# Substitutions in an antibody Fv against a PqqD family protein

The target was a PqqD family protein from Polycladospora coralii.

Target sequence: MNYMIFSYVKTHEVENGLFIYNEENGTCYGIEGIGGVIWKGIINENSLQVIIGNIRQGYHPGITLEQDVKEFIDQLLLNSLIKLR

Starting Fv (heavy chain H: and light chain L:, each numbered sequentially): VH: DVQLQESGPSLVKPSQTLSLTCSVTGDSLFDIPVSWIRKFPGNRLEYMGFVYSDGDAYYNPSLKSRISITRDTSKNQYYLDLNSVTTEDTATYYCANATLTYWGQGTLVTVSA VL: DIVLTQSPATLSVTPGNSVSLSCRASQSIDNDLHWYQQKSHESPRLLIKYASSRMSGIPSRFSGSGSGTDFTLSINSVETEDFGMYFCQQSYSTAYTFGGGTKLEIK

Predicted starting complex, target first:
Amino acid sequence: MNYMIFSYVKTHEVENGLFIYNEENGTCYGIEGIGGVIWKGIINENSLQVIIGNIRQGYHPGITLEQDVKEFIDQLLLNSLIKLR
Amino acid sequence: DVQLQESGPSLVKPSQTLSLTCSVTGDSLFDIPVSWIRKFPGNRLEYMGFVYSDGDAYYNPSLKSRISITRDTSKNQYYLDLNSVTTEDTATYYCANATLTYWGQGTLVTVSA
Amino acid sequence: DIVLTQSPATLSVTPGNSVSLSCRASQSIDNDLHWYQQKSHESPRLLIKYASSRMSGIPSRFSGSGSGTDFTLSINSVETEDFGMYFCQQSYSTAYTFGGGTKLEIK
């Protein structure tokens, strides 16, 4: 599955992560850690499987990583920040 | 929390267009993707499609020739139109959010001559 | 379309006993399987997402397991409030599909 960010969503890099701004409704989001890696993966047009794979390589698993990534993406979808390509 | 409520006619004649409205309320004023699902007599559930905040929609291929899902952001309302209905379209119609976490109460629509 | 086959169609149980409900997919769907409860005159209620992740507010007697093609919803010590319909649903493809349901009823 591939996702894209809506044109009204702007991304700003900050010292400890990302600041996401929805220009249509004025809402703001702070994203850090693995959430930032996921968001950048979506910006770079990576598939869900590539995003999970990249996190697994750079982060020692032993955790429900795949489920956590999917749940984070669900929150991005629910907040109208991304859609399926 | 988000609350969804379906409204529209409970009786539609064959060959007509079934038109339903989903009104969304809650703590968040986010434009959310809204899905439509229907439950036939006999407890079969069918996913019909959804609409994104920018108006792009996905439709179940089985319905694609007959279905339209749209939205009005100023009213926080979402619309289902199903054209050329038959008695086989008799069902309880639900709206829900994109992950099917929050559901409306459902509205029974009977298609009968 | 990805077909989800639920079994049994009806499951009769005495309250206090434990049950397992089966959902089988026509192809691998990884863990993209979700479980819903629907009681009479109510809307579906999401119980378990992604095969095993219990939703907030769902009693711990509900648990889900499985991946690929075979999935199970387990209810330990069934309570009278648990009777009703149970559906599985897949989100592996954009063409979401539901299983035919299992009716859980009092024996």
């Amino acid at each position: 599955m591939n996702y894209m960010i809506f044109s009204y969503v702007k991304t700003h890099e900050v010292e400890n992560g990302l600041f996401i701004y929805n220009e249509e409704n004025g809402t703001c989001y702070g994203i850090e850690g693995i959430g930032g890696v996921i968001w950048k993966g979506i910006i770079n047009e990576n598939s869900l499987q590539v995003i999970i794979g990249n996190i697994r390589q750079g982060y020692h698993p032993g955790i429900t990583l795949e489920q956590d990534v999917k749940e984070f993406i669900d929150q991005l979808l629910l907040n109208s920040l991304i859609k399926l390509r | 929390d988000v609350q969804l409520q379906e409204s529209g006619p409970s009786l539609v004649k064959p060959s007509q267009t079934l038109s339903l409205t989903c009104s969304v309320t809650g703590d968040s004023l986010f434009d959310i993707p809204v899905s439509w699902i229907r439950k036939f007599p006999g407890n079969r559930l069918e996913y019909m499609g959804f609409v994104y905040s920018d108006g792009d929609a996905y439709y179940n291929p089985s319905l694609k020739s007959r279905i339209s899902i749209t939205r009005d952001t100023s009213k926080n309302q979402y619309y289902l139109d199903l054209n050329s209905v038959t008695t086989e379209d008799t069902a309880t119609y639900y709206c829900a959010n994109a992950t099917l976490t929050y559901w409306g109460q459902g509205t029974l629509v009977t298609v009968s001559a | 379309d990805i077909v989800l086959t639920q079994s049994p169609a009806t499951l009769s149980v005495t309250p206090g006993n434990s049950v397992s409900l089966s959902c089988r997919a026509s192809q691998s769907i990884d863990n993209d399987l979700h479980w819903y409860q629907q009681k009479s005159h109510e809307s579906p209620r999401l119980l378990i997402k992604y095969a095993s992740s219990r939703m907030s507010g769902i009693p711990s007697r509900f648990s889900g397991s499985g991946s690929g093609t075979d999935f199970t919803l387990s209810i330990n010590s069934v309570e009278t409030e648990d009777f009703g319909m149970y559906f599985c649903q897949q989100s592996y493809s954009t063409a979401y599909t539901f299983g035919g349901g299992t009716k859980l009823e009092i024996k």

All structures and effects on binding described here were computed predictions, presumably reasonable but not measured.

## Trial 1: H:Ser53 to Gly and L:Ser53 to Ala

In the starting design, the first template, H:Ser53 hydrogen-bonded to target Tyr8, and L:Ser53 to target Gln67 and Glu71. Changing them to Gly and Ala gave a large predicted loss. The variant could not be placed reliably on the target, perhaps because both chains gave up hydrogen bonds at once.

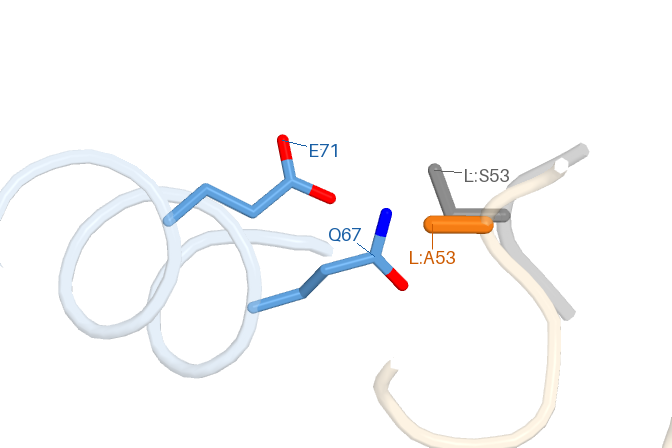
L:Ser53 to Ala, with the old side chain gray, the new one orange, and target Gln67 and Glu71 blue. Each close-up shows one of several predicted models, with close polar atoms joined by dashes; some don't hold up in repeat predictions, and the text doesn't count them.

## Trial 2: H:Ala98 to Leu

Leu replaced H:Ala98, a CDR-H3 residue that only grazed target Leu78. The predicted gain was large, and the variant became the template. H:Leu98 packed against target Leu77, suggesting that the longer side chain reached hydrophobic helix surface that a methyl group could not cover.

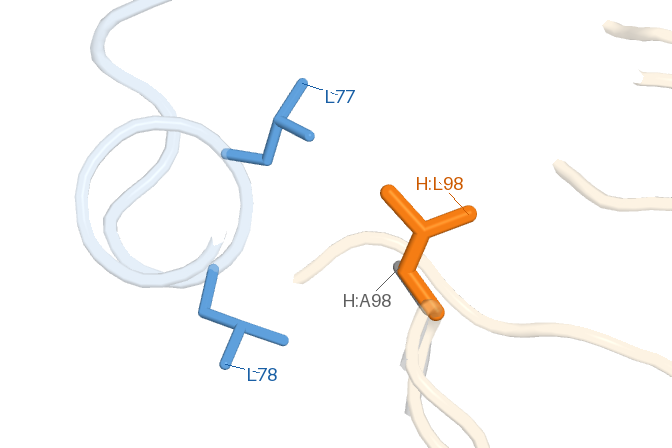
H:Ala98 to Leu, with target Leu77 and Leu78.

## Trial 3: H:Asp54 to Leu and L:Ser91 to Asp

H:Asp54 lay against target Phe6 and formed a salt bridge with target Lys83, while L:Ser91 brushed target Met1. Substituting Leu and Asp brought a large predicted loss. No dependable complex emerged. Removing a charge partner of the lysine was a plausible cause, although the new acid in CDR-L3 may have contributed.

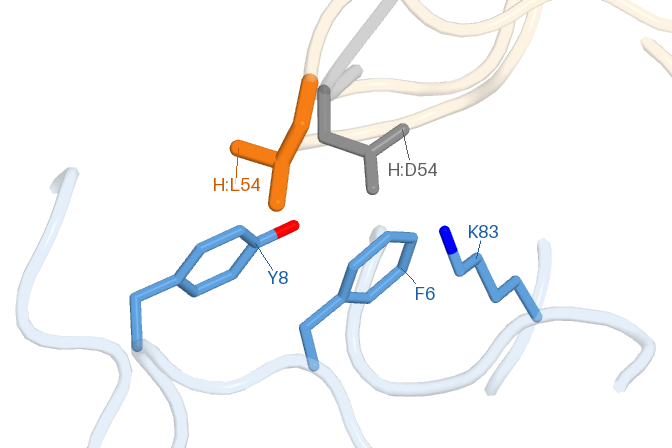
H:Asp54 to Leu, laid onto the template's pose, with target Phe6, Tyr8 and Lys83.

## Trial 4: H:Asn97 to Tyr and L:Asp32 to Tyr

Tyr replaced both H:Asn97, which rested on target Leu78, and L:Asp32, which was salt-bridged to target Lys70. A predicted loss followed. H:Tyr97 kept the leucine contact, L:Tyr32 packed against target Met1 and Lys70, and L:Asp30 took up a salt bridge with that lysine. The replacement bridge may have been poorer, or either ring too bulky.

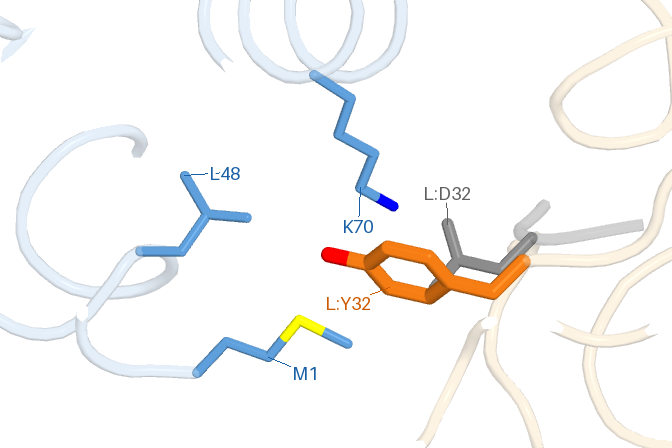
L:Asp32 to Tyr, with target Met1, Leu48 and Lys70.

## Trial 5: H:Ser53 to Gly and L:Asn31 to Asp

H:Ser53 and L:Asn31, hydrogen-bonded to target Tyr8 and Lys70 respectively, became Gly and Asp. The result was a predicted loss. H:Gly53 made no lasting contact, and L:Asp31 paired with target Lys70 but sat near the negative charge of target Glu66. Either that repulsion or a more flexible CDR-H2 could have accounted for the decline.

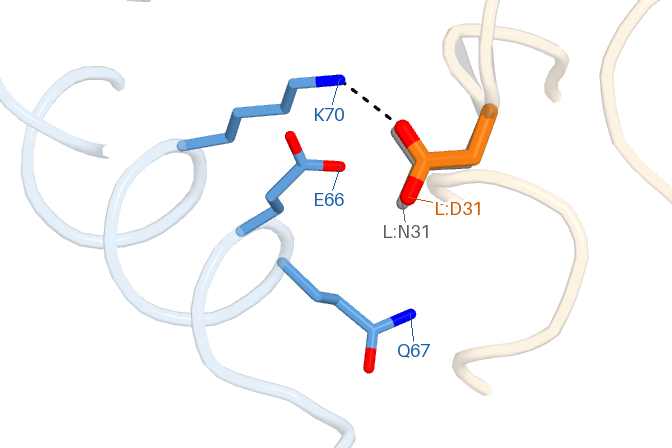
L:Asn31 to Asp, with target Glu66, Gln67 and Lys70.

## Trial 6: L:Ser93 to Thr

L:Ser93 in CDR-L3, which scarcely reached target Met1, was changed to Thr. Predicted binding was essentially unchanged, and the template was kept. The threonine made the same marginal contact, so its extra methyl group apparently found little to cover.

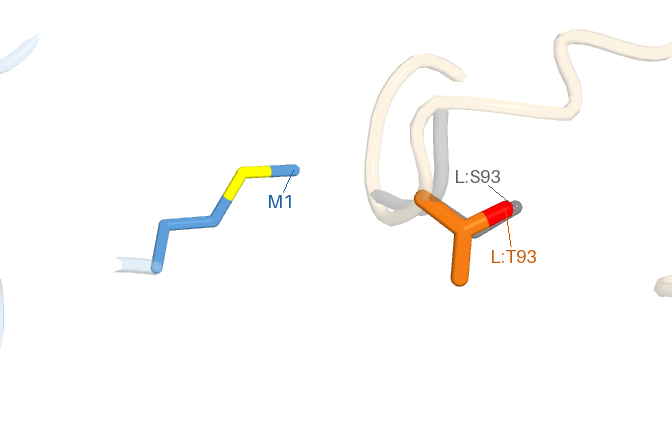
L:Ser93 to Thr, with target Met1.

## Trial 7: H:Ser53 to Ala and L:Ser52 to Lys

Ala replaced H:Ser53, the hydrogen-bond partner of target Tyr8, and Lys replaced L:Ser52, which skimmed target Gln67. The prediction stayed about level, so neither was adopted. H:Ala53 lightly touched target Tyr8 and Ser80, L:Lys52 found no stable partner, and L:Ser53 lost its bond to target Glu71. The H:Ser53 hydroxyl thus appeared dispensable, and the earlier losses with Gly more likely reflected flexibility or the accompanying substitutions.

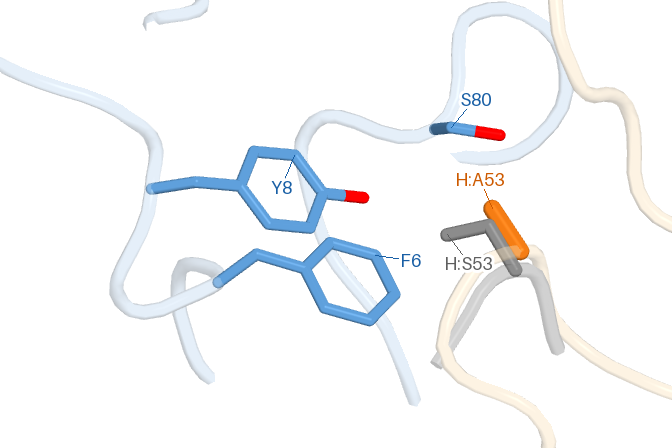
H:Ser53 to Ala, with target Phe6, Tyr8 and Ser80.

## Trial 8: H:Leu98 to Ile and L:Tyr50 to Arg

H:Leu98 covered target Leu77, while L:Tyr50 lay across target Gln67, Lys70, Glu71 and Asp74, hydrogen-bonding to the last. With Ile and Arg in their places, a large loss was predicted. H:Ile98 merely grazed target Leu78. L:Arg50 packed against target Lys70 and, like L:Lys49, formed a salt bridge with target Asp74, but light-chain contacts with target Glu71 fell away. The new charge pairs apparently could not offset poorer packing at one or both sites.

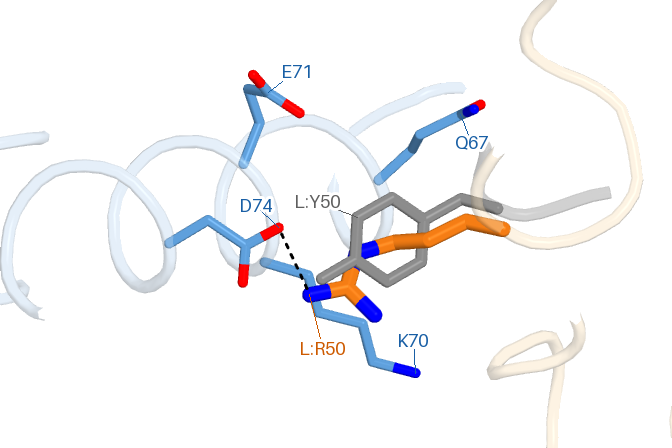
L:Tyr50 to Arg, with target Gln67, Lys70, Glu71 and Asp74.

## Trial 9: H:Leu98 to Asp

H:Leu98, seated on target Leu77, was changed to Asp. This single substitution caused a large predicted loss and left the binding arrangement uncertain. A short, charged side chain was probably ill suited to the leucine patch, where it would shed water without gaining a partner.

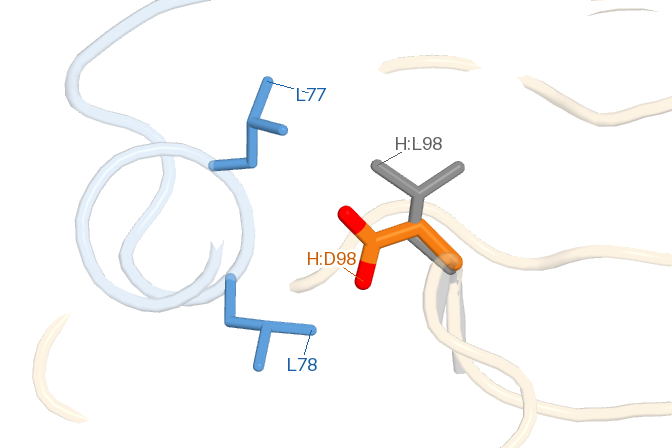
H:Leu98 to Asp, laid onto the template's pose, with target Leu77 and Leu78.

## Trial 10: H:Asp56 to Tyr and H:Thr99 to Val

Tyr replaced H:Asp56, which was salt-bridged to target Lys83, and Val replaced H:Thr99, which packed against target Asp74 and Leu78. The pair produced a large predicted loss, with no trustworthy placement on the target. Removal of the salt bridge was a reasonable suspect, but this trial could not separate the substitutions.

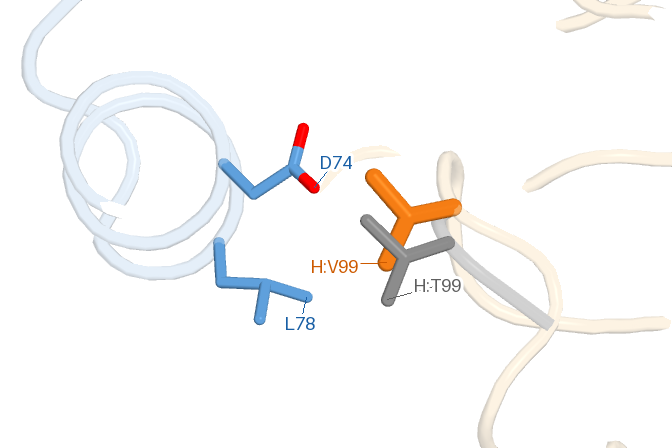
H:Thr99 to Val, with target Asp74 and Leu78.

## Trial 11: H:Ile32 to Met and H:Thr99 to Val

H:Thr99, against target Asp74 and Leu78, again became Val, while H:Ile32, in faint contact with target Leu78 and Ser80, became Met. A predicted gain made this variant the template. Both new residues kept their predecessors' contacts, and L:Tyr50 added a backbone hydrogen bond with target Gln67. Nonpolar Val may have suited the leucine better, though the contacts did not reveal which substitution helped. The result also pointed toward H:Asp56 to Tyr as the liability in trial 10.

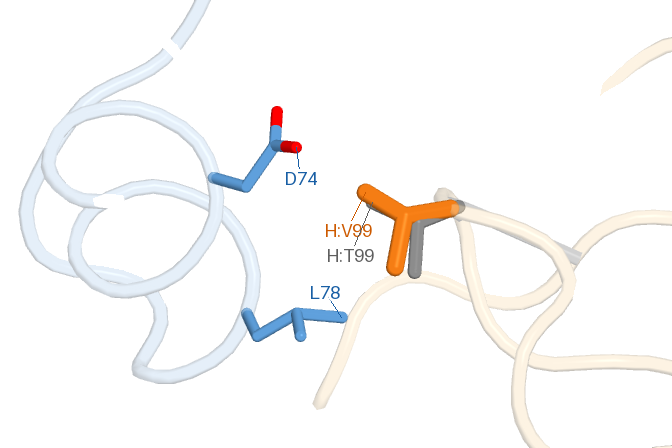
H:Thr99 to Val, with target Asp74 and Leu78.

## Trial 12: H:Tyr52 to Phe and L:Ser91 to Gln

H:Tyr52 packed against target Phe6 and Lys83 and hydrogen-bonded to the backbone of target Leu84, whereas L:Ser91 hardly met target Met1. Exchanging them for Phe and Gln led to a large predicted loss. The complex was too uncertain to interpret, leaving the missing hydroxyl and crowding by Gln as possible causes.

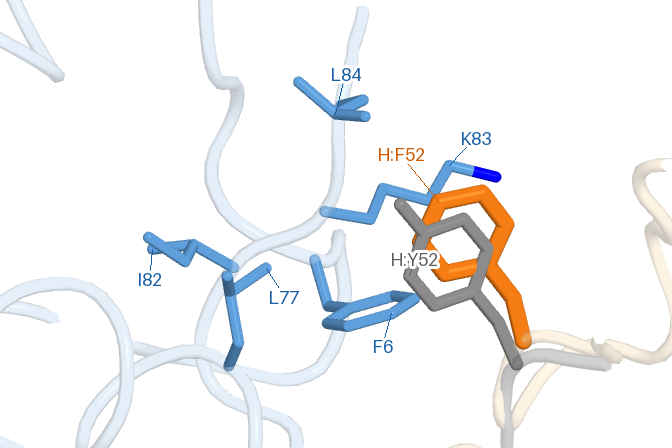
H:Tyr52 to Phe, laid onto the template's pose, with target Phe6, Leu77, Ile82, Lys83 and Leu84.

## Trial 13: L:Asn31 to Ile and L:Ser53 to Arg

Ile replaced L:Asn31, hydrogen-bonded to target Lys70, and Arg replaced L:Ser53, hydrogen-bonded to target Glu71. The variant showed a predicted gain and was carried forward as the template. L:Ile31 packed against target Glu66, Gln67 and Lys70. L:Arg53 lay along target Gln67 and Glu71, hydrogen-bonding to the former and forming salt bridges with target Asp68 and Glu71. L:Asp30 also paired with target Lys70, though close to the like-charged Glu66. Broader packing and a positive charge facing the helix's acids may both have helped.

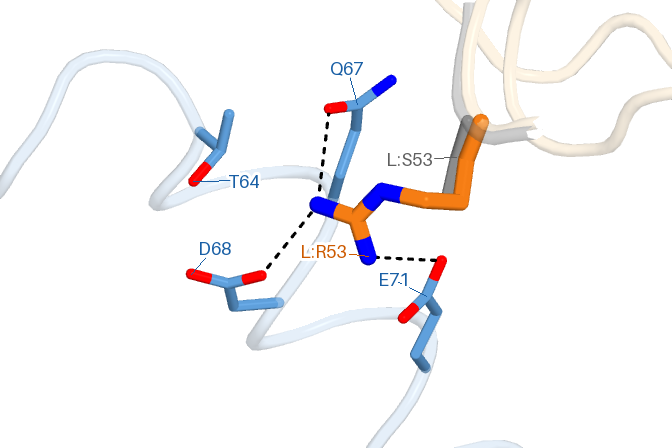
L:Ser53 to Arg, with target Thr64, Gln67, Asp68 and Glu71.

## Trial 14: H:Tyr52 to Glu

H:Tyr52, which engaged target Phe6, Lys83 and the Leu84 backbone, became Glu. A loss was predicted. H:Glu52 retained the lysine contact and a hydrogen bond to that backbone, but no longer packed against target Phe6. A polar group alone therefore seemed unable to stand in for the aromatic ring.

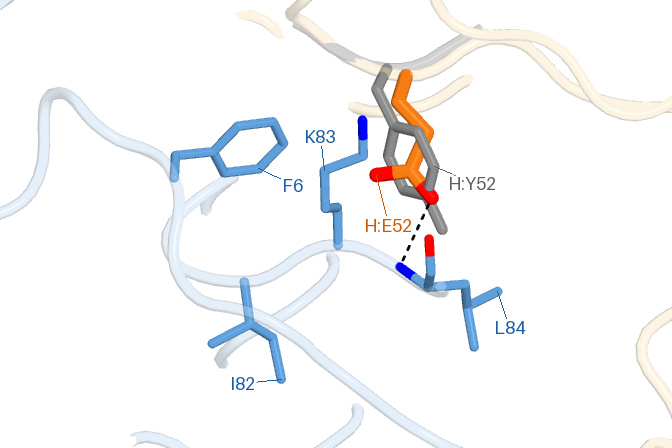
H:Tyr52 to Glu, with target Phe6, Ile82, Lys83 and Leu84.

## Trial 15: H:Tyr52 to Phe and L:Tyr50 to Ile

Phe replaced H:Tyr52 at target Phe6, Lys83 and Leu84, and Ile replaced L:Tyr50, which contacted target Gln67, Lys70, Glu71 and Asp74. The predicted loss was large. H:Phe52 packed against the same residues without the hydrogen bond, while L:Ile50 held target Gln67 and Lys70 but relinquished Glu71 and Asp74. Each tyrosine had combined a broad ring with a hydrogen bond, and losing either combination could have been costly.

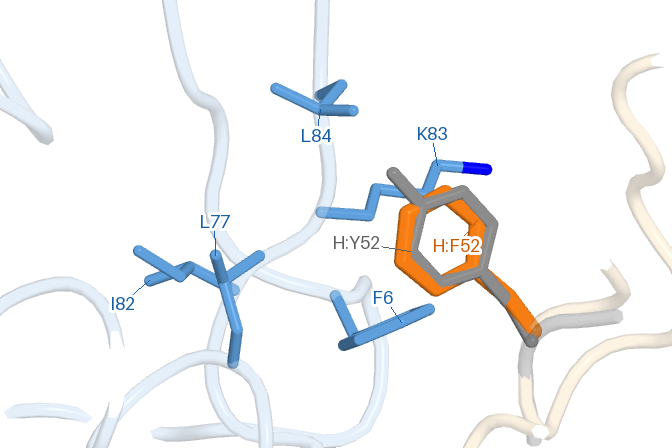
H:Tyr52 to Phe, with target Phe6, Leu77, Ile82, Lys83 and Leu84.

## Trial 16: H:Pro33 to Ser and L:Ser52 to Asn

H:Pro33 sat against target Leu77 and Leu78, and L:Ser52 hydrogen-bonded to target Gln67. Converting them to Ser and Asn resulted in a predicted loss. H:Ser33 only brushed target Ser80. L:Asn52 kept the bond to target Gln67, but L:Arg53 lost its hold on that residue. Uncovering the leucines and disturbing the arginine were both plausible costs.

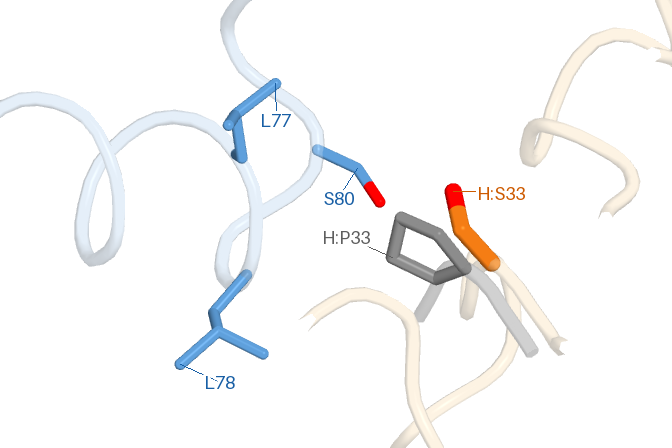
H:Pro33 to Ser, with target Leu77, Leu78 and Ser80.

## Trial 17: H:Tyr52 to Phe and L:Ser91 to Ala

H:Tyr52, bonded to the target Leu84 backbone, became Phe, and L:Ser91, at the fringe of target Met1, became Ala. This yielded a predicted loss. H:Phe52 packed against target Phe6, Lys83 and Leu84 without hydrogen bonding, and L:Ala91 remained peripheral. Every variant carrying H:Phe52 fared worse, which implicated the hydroxyl, although that substitution was never tested alone.

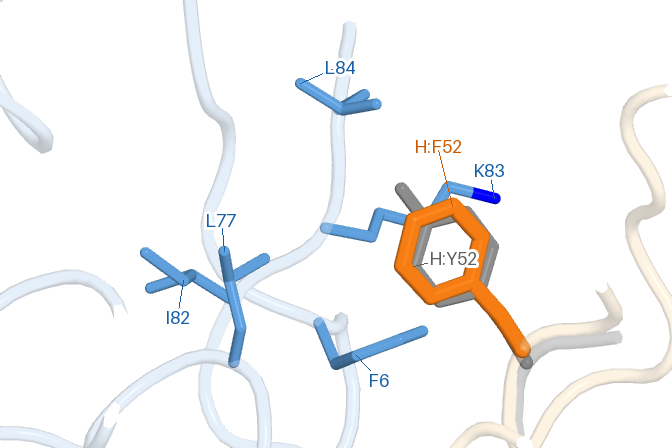
H:Tyr52 to Phe, with target Phe6, Leu77, Ile82, Lys83 and Leu84.

## Final design and target preferences

The best design was the template from trial 13, with a confidently modelled interface and a large predicted gain over the start. It carried H:Ile32 to Met, H:Ala98 to Leu, H:Thr99 to Val, L:Asn31 to Ile and L:Ser53 to Arg.

Final sequence: VH: DVQLQESGPSLVKPSQTLSLTCSVTGDSLFDMPVSWIRKFPGNRLEYMGFVYSDGDAYYNPSLKSRISITRDTSKNQYYLDLNSVTTEDTATYYCANLVLTYWGQGTLVTVSA VL: DIVLTQSPATLSVTPGNSVSLSCRASQSIDIDLHWYQQKSHESPRLLIKYASRRMSGIPSRFSGSGSGTDFTLSINSVETEDFGMYFCQQSYSTAYTFGGGTKLEIK

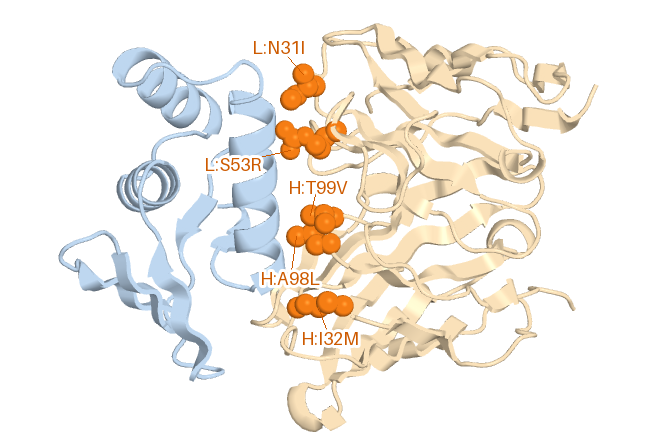
The whole final complex, with the target pale blue, the binder pale orange and side chains that differ from the start as orange spheres.

The predictions favored nonpolar cover for target Leu77 and Leu78, supplied by H:Pro33, H:Val99 and especially H:Leu98, the only gain traced to a single substitution. Along the helix from target Glu66 to Asp74, they favored Tyr at L:50, nonpolar packing at L:31, an acid at L:32 for target Lys70, and Arg at L:53 for target Asp68 and Glu71. At the target strand bearing Lys83 and Leu84, they favored acids at H:54 and H:56 and both the ring and hydroxyl of H:Tyr52. Most of these preferences were inferred from paired substitutions.

H:53 tolerated Ala, and Thr at L:93 made little difference. The predictions argued most directly against an acid at H:98 or H:52. More tentatively, they disfavored Gly at H:53, another acid beside target Glu66, replacing H:Pro33 or L:Tyr50, and trading the aspartates that paired with the target's lysines for bulky neutral side chains.